# Editing a minibinder against a transcriptional regulator

The target was a transcriptional regulator, or possibly one domain of it. Its binding site was largely helical, with aromatic and aliphatic side chains bordered by charged ones. The binder was an 88-residue minibinder built from three helices.

Target sequence: MSSPTEATIIRIEEDQTLRYLEGFKLVVDTLMENLIESDLVIFKMRFLEAGMTWEDVAEKLNKTTRYINSRRKVIAKRFIELKGY

Starting binder: MKKKEEKEEKEEKKVKKVMKKIDKALKEISKNSPKMSFSEIRDKGNKAFDEIVKEAGITSEDDLYDVKLDFVEKLHDVLSQILEERRQ

Backbone model:
Amino acid sequence: MSSPTEATIIRIEEDQTLRYLEGFKLVVDTLMENLIESDLVIFKMRFLEAGMTWEDVAEKLNKTTRYINSRRKVIAKRFIELKGY
Amino acid sequence: MKKKEEKEEKEEKKVKKVMKKIDKALKEISKNSPKMSFSEIRDKGNKAFDEIVKEAGITSEDDLYDVKLDFVEKLHDVLSQILEERRQ
Repeated sequence: MSSPTEATIIRIEEDQTLRYLEGFKLVVDTLMENLIESDLVIFKMRFLEAGMTWEDVAEKLNKTTRYINSRRKVIAKRFIELKGY
Repeated sequence: MKKKEEKEEKEEKKVKKVMKKIDKALKEISKNSPKMSFSEIRDKGNKAFDEIVKEAGITSEDDLYDVKLDFVEKLHDVLSQILEERRQ
């Protein structure tokens, strides 16, 4: 059982972490609204489906690894540009 | 030419190696997380990422963005899971 001061500090850290995660979700939502459809499909497969590797994405979309490597760099650049908030 | 293809292959191998090391580091952090505050988890994750990228010598800005997105996604998954577990 925490002291009142310890309980307050724990609550502050949890709230800060929740705000951090909510900010991340906003960036992801904004990214998905701004990606062209083909890149959006790639992003969703890689990051929203469990167990998907970049190689899995290439195979399922019937694309070369070189094609997927090029598009993932574009997606990543857009994400990093948005995260600067 | 052939030298350009070899350079691209070397950079791709560096990126794959970095992503594997990041996976390993985040799994270790998750394993130790019951003893850590959220600030410690974030700081240790960020520090591990910076050290791994610096050691690998990745120079391409596009590759840095690529590994950064992968890291941030994984770190957020770890933090989200721990937050959910601690609030039960």

All structures and binding outcomes here were computed, and none was checked by experiment.

At the start, the binder's third helix supplied most of the interface. Its L69, V72 and E73 lay against a patch formed by the target's F24, F47 and F79, while its D63, D66 and D70 paired with the target's K73, R72 and R46. The first helix added salt bridges, and the second met the target around E13.

Each variant was compared with the working design, the best so far. Its edits were carried forward only if it ranked higher.

## S to H at position 37, R to K at position 87

With these edits, the binder was predicted to bind less avidly. The loop histidine packed against the target's E13, which serine had only grazed. At the end of the third helix, however, the shorter lysine lost arginine's salt bridge to the target's E14. That may have contributed, although neither edit was tested alone.

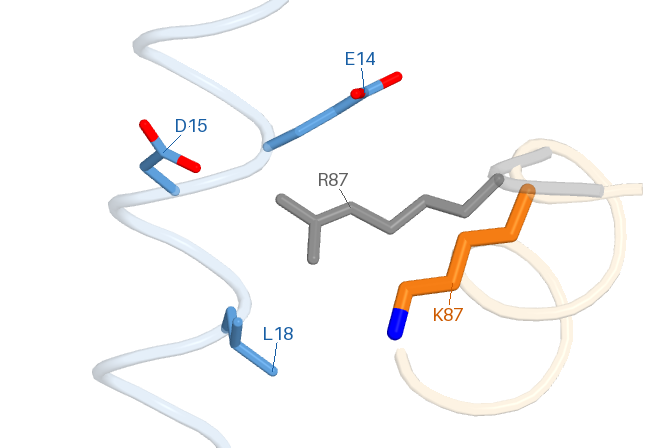
R to K at position 87 near the target's E14, D15 and L18, with the old side chain gray, the new one orange and target residues blue. Each close-up shows one of several predicted models, with close polar atoms joined by dashes; some don't hold up in repeat predictions, and the text doesn't count them.

## E to K at position 12, D to N at position 66

This pair was flagged for a large predicted loss of affinity, and no reliable complex emerged. The binder's D66 had formed a salt bridge with the target's R72, and its E12 had brushed the target's N69. Both edits made the binder more positive near a basic stretch of the target, a plausible source of trouble.

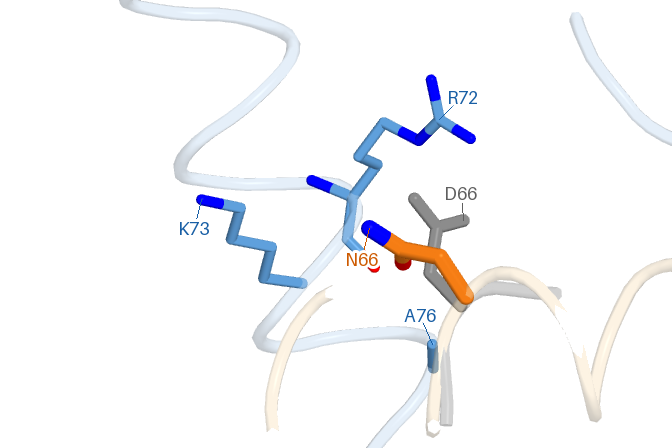
D to N at position 66, with the target's R72, K73 and A76.

## N to E at position 32

Introducing glutamate here left predicted binding intact. Neither side chain at this first-helix position held a steady contact with the target, so the new charge apparently had no partner.

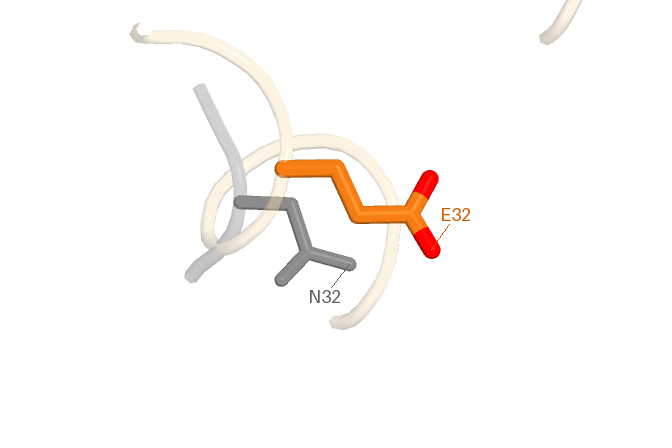
N to E at position 32, with no target residue close enough to draw.

## D to G at position 63, L to A at position 79

This variant went down as a large regression in predicted binding and could not be placed with confidence. The edits removed the side chains that had paired with the target's K73 and packed on its Y20. Glycine may also have loosened the third helix, but these effects could not be separated.

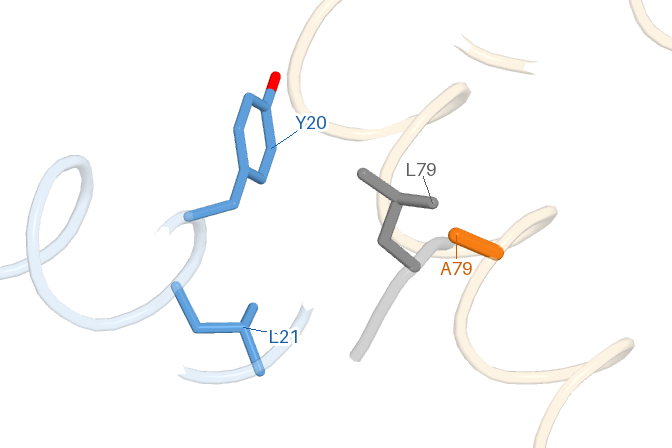
L to A at position 79, with the target's Y20 and L21.

## D to Y at position 23

Relative to the working design, tyrosine made a poorer predicted binder. The first-helix aspartate had held no steady contact, and the ring only skimmed the target's R46. An unfavorable approach between the binder's K74 and that arginine also disappeared, so the contacts did not explain the decline.

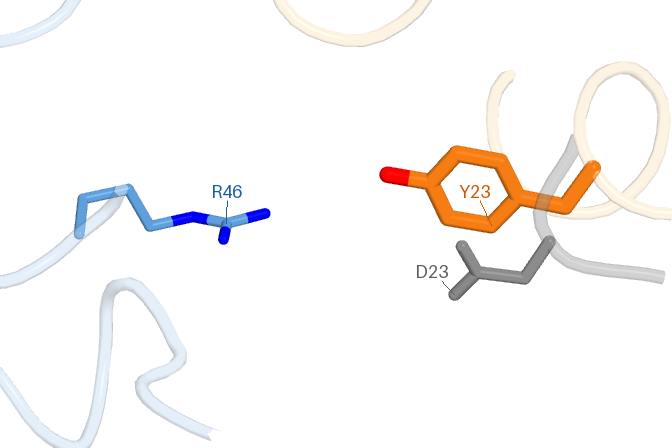
D to Y at position 23, with the target's R46.

## D to S at position 66, V to N at position 72

With this pair, the binder was expected to bind far more avidly. Serine still packed on the target's R72, whose salt bridge passed to the binder's D70. That aspartate also gained a hydrogen bond to the target's W54.

At position 72, valine had touched the target's F24 and F79. Asparagine instead packed on its F79, K83 and Y85 and hydrogen-bonded to Y85, suggesting that an amide suited the rim of the aromatic patch. The edits shared the credit, and both entered the working design.

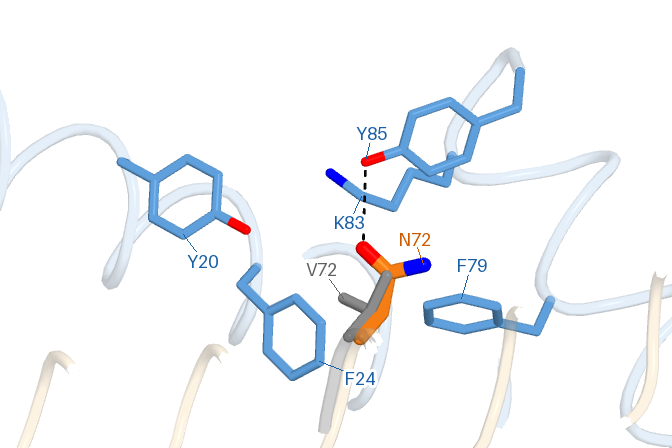
V to N at position 72, with the target's F24, F79, K83 and Y85.

## L to F at position 69, R to M at position 87

These edits raised a flag for a large loss of predicted affinity, leaving the binding geometry uncertain. The binder's L69 had nestled among the target's F47, A76 and F79, whereas its R87 had made only glancing contacts. Crowding by the larger ring was the likelier cause, though it was not isolated.

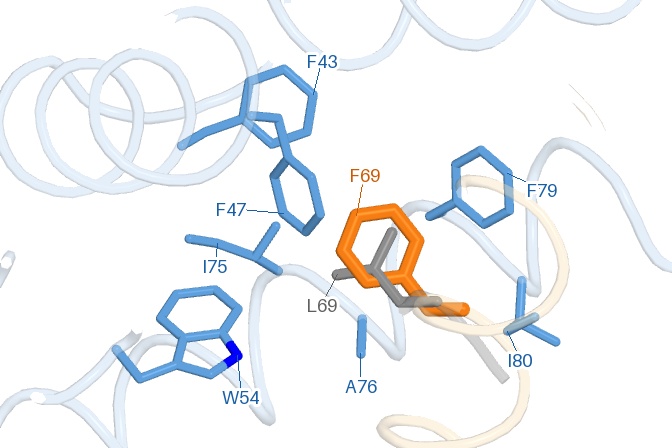
L to F at position 69, among the target's F47, W54, A76 and F79.

## V to A at position 18

Introducing alanine raised predicted binding, and the edit joined the working design. Neither residue made steady contact with the target, so the interface offered no explanation. Alanine favors helices more than valine does and may have steadied the first helix.

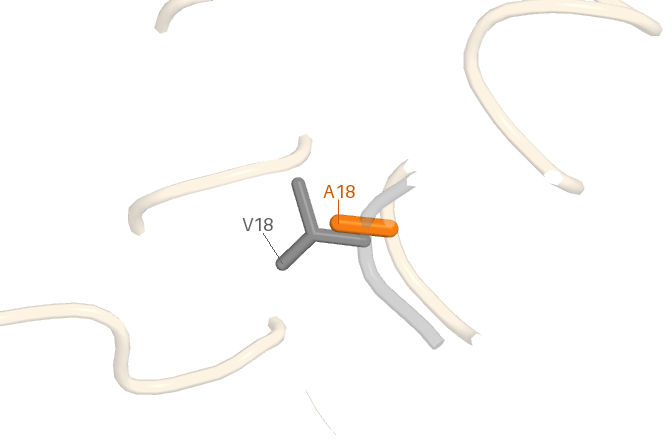
V to A at position 18, with no target residue near enough to appear.

## E to Q at position 8, L to F at position 83

The prediction here was essentially no change from the working design. Glutamine gave up the salt bridge to the target's R66. Phenylalanine kept leucine's contacts with the target's E14 and L18 and added T17 and L21. The loss and gain may have cancelled, or both may have mattered little.

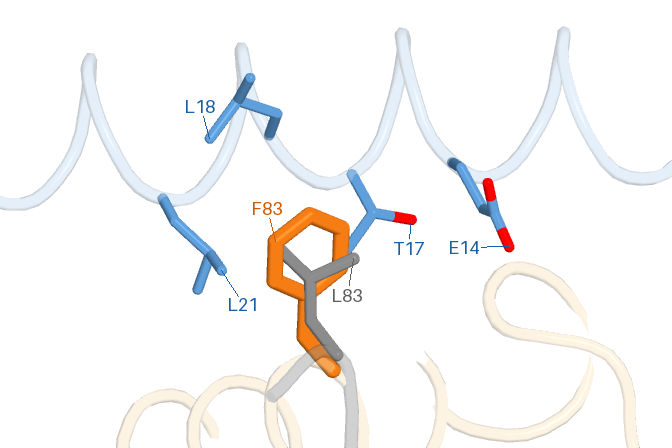
L to F at position 83, with the target's E14, T17, L18 and L21.

## R to E at position 42, D to N at position 70

Relative to the working design, this was an equivalent predicted binder. The second-helix edit lost a hydrogen bond to the target's T17. The binder's D70 had engaged the target's R46, F47, W54 and R72, while asparagine merely grazed R46. New bonds from the binder's E12 and S66 to the target's R72 perhaps compensated.

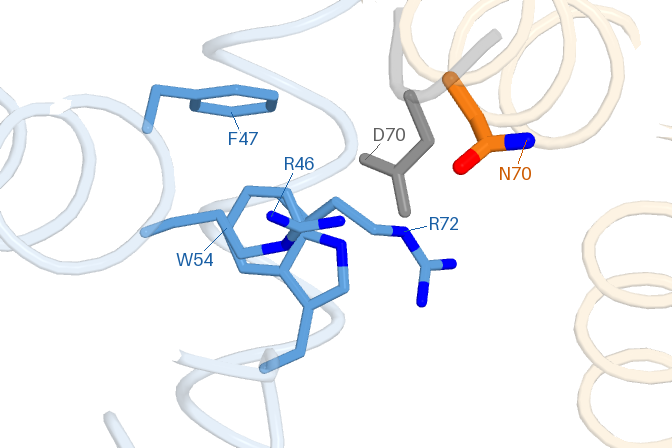
D to N at position 70, with the target's R46, F47, W54 and R72.

## D to L at position 70, R to N at position 87

With these edits, the binder was modelled as binding far less avidly, with no dependable placement on the target. Leucine could offer neither charge nor hydrogen bonds to the target's R46, R72 and W54, where asparagine had at least remained polar. The second edit also removed the arginine that had paired with the target's E14, so the cause remained uncertain.

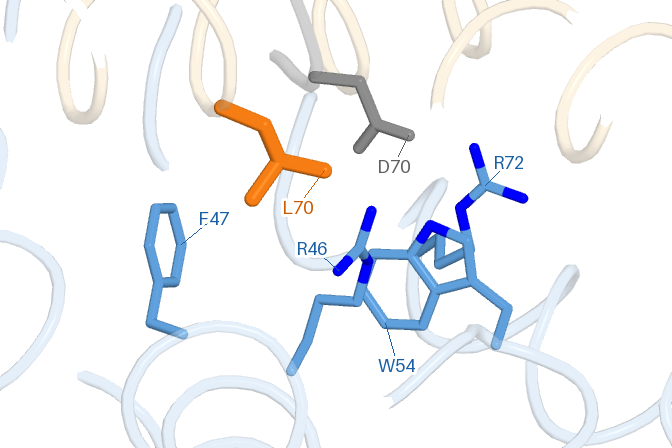
D to L at position 70, with the target's R46, F47, W54 and R72.

## D to Y at position 23, on the updated design

This time the edit was flagged as probably neutral for predicted affinity. Tyrosine now hydrogen-bonded to the target's R46, where aspartate had made no steady contact. That bond may have offset the earlier cost, showing how an edit could depend on its background.

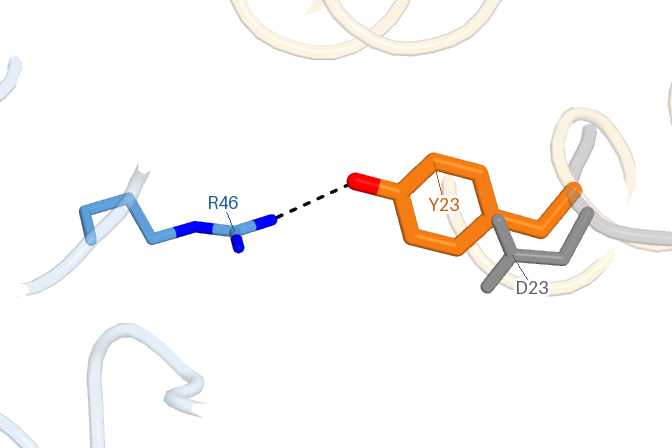
D to Y at position 23, beside the target's R46.

## E to M at position 73, D to K at position 77

Introducing this pair raised predicted binding. Glutamate had held a charge against the target's F24 and F47. Methionine, flexible and nonpolar, kept those contacts and reached the target's V28 and F43, seemingly a better match for this hydrophobic pocket. Lysine hydrogen-bonded to the backbone of the target's F47, where aspartate had held no contact.

In the first helix, the binder's M19 gained packing on the target's W54, and its E12 took over the salt bridge to the target's R72 from D70. Both edits were carried forward, with their separate contributions unknown.

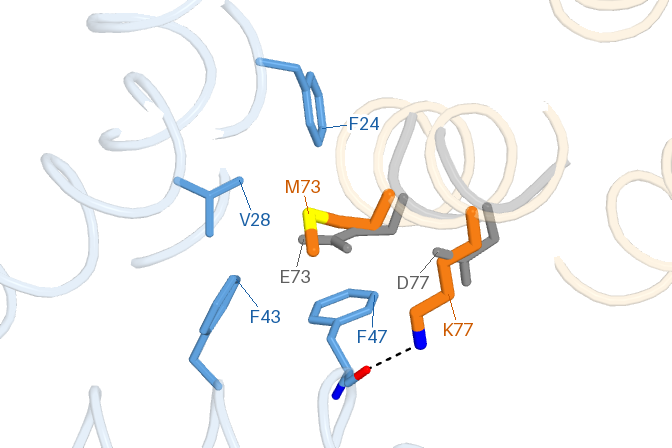
E to M at position 73 and D to K at position 77, with the target's F24, V28, F43 and F47.

## S to T at position 66, H to S at position 76

This variant registered no real change in predicted binding. Threonine packed on the target's R72 without serine's hydrogen bond. At position 76, serine retained contact with the target's F24 but lost histidine's packing and backbone hydrogen bond at L21. The binder's L79 picked up that leucine, perhaps softening the loss.

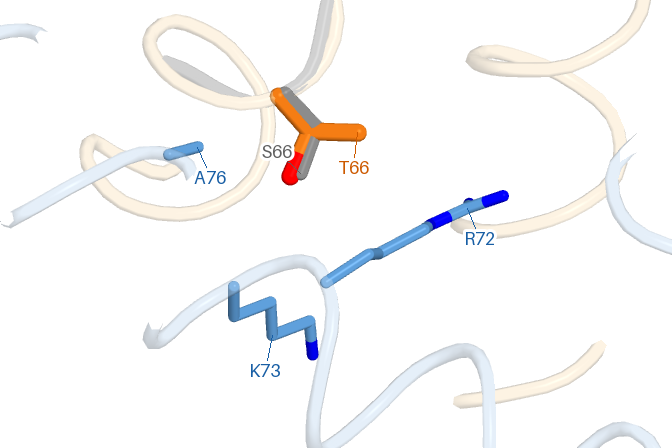
S to T at position 66, with the target's R72, K73 and A76.

## E to T at position 12, S to Y at position 66

Against the working design, these edits made a far poorer predicted binder. Threonine kept a hydrogen bond to the target's N69 but lost the salt bridge to its R72. Tyrosine packed on the target's R72 and K73, without serine's hydrogen bond, and the binder's D63 also lost hold of that arginine. Although the binder's D70 regained it, the bulky ring, the missing charge or both probably disturbed this polar network.

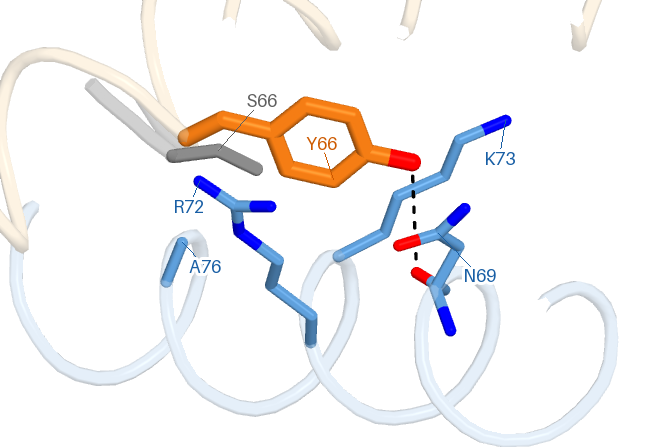
S to Y at position 66, with the target's N69, R72, K73 and A76.

## K to L at position 68, K to W at position 77

With this pair, the binder was expected to bind much as before. Leucine kept the contact with the target's I80 and traded a backbone hydrogen bond to its Y85 for packing. Tryptophan lost the bond to the target's F47 and found no steady replacement. Neither lysine appeared essential.

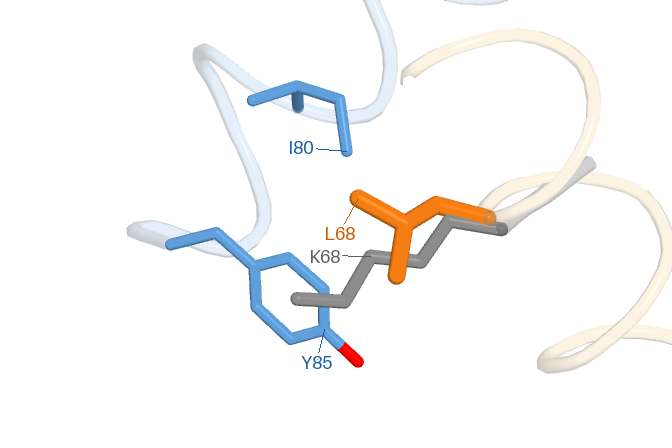
K to L at position 68, with the target's I80 and Y85.

## D to T at position 70

This edit was flagged for a predicted loss of affinity. Threonine still packed on the target's F47 but lost the salt bridge to its R46 and the hydrogen bond to its W54. Because asparagine had been tolerated alongside another edit, charge alone may not explain the decline; threonine's branched shape may also have fitted poorly.

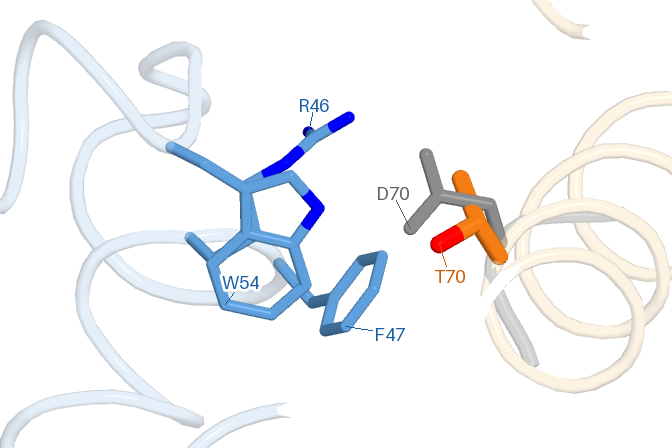
D to T at position 70, with the target's R46, F47 and W54.

## K to H at position 4, K to R at position 77

Introducing these edits left predicted binding about the same. Position 4 held no steady target contact with either residue. Arginine reproduced lysine's hydrogen bond to the backbone of the target's F47, as suited another long donor.

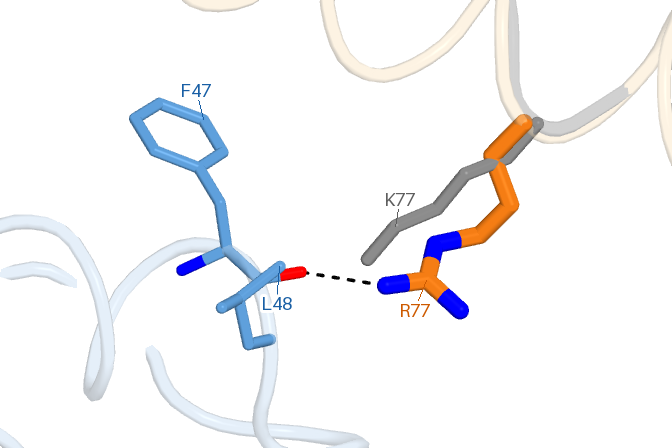
K to R at position 77, with the target's F47 and L48.

## The final design

The best design carried V to A at position 18, D to S at position 66, V to N at position 72, E to M at position 73 and D to K at position 77. It had a confidently modelled interface and far better predicted binding than the start.

Final binder: MKKKEEKEEKEEKKVKKAMKKIDKALKEISKNSPKMSFSEIRDKGNKAFDEIVKEAGITSEDDLYSVKLDFNMKLHKVLSQILEERRQ

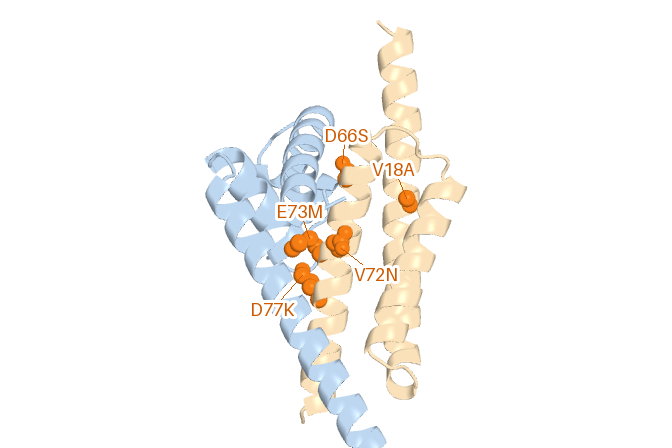
The final complex, with the target pale blue, the binder pale orange and side chains that differ from the start as orange spheres.

## What this target wants from a binder

The predictions favored a third helix with nonpolar side chains at its center: leucine at binder position 69 against the target's F47, W54 and F79, and methionine at 73 against its F24, V28, F43 and F47. Asparagine at 72 suited the rim, while the binder's Y65 and L79 packed on the target's I80 and Y20, respectively.

Around the target's R46 and R72, they favored acids at binder positions 12, 63 and 70 and a small hydroxyl residue at 66. Away from the interface, alanine was preferred to valine at 18. Positions 68, 76, 77 and 83 appeared more tolerant.

The predictions argued against threonine at 70. With less certainty, since these edits came in pairs, they also disfavored leucine at 70, aromatic rings at 66 or 69, removal of the acid at 12, and trimming 63 and 79 together.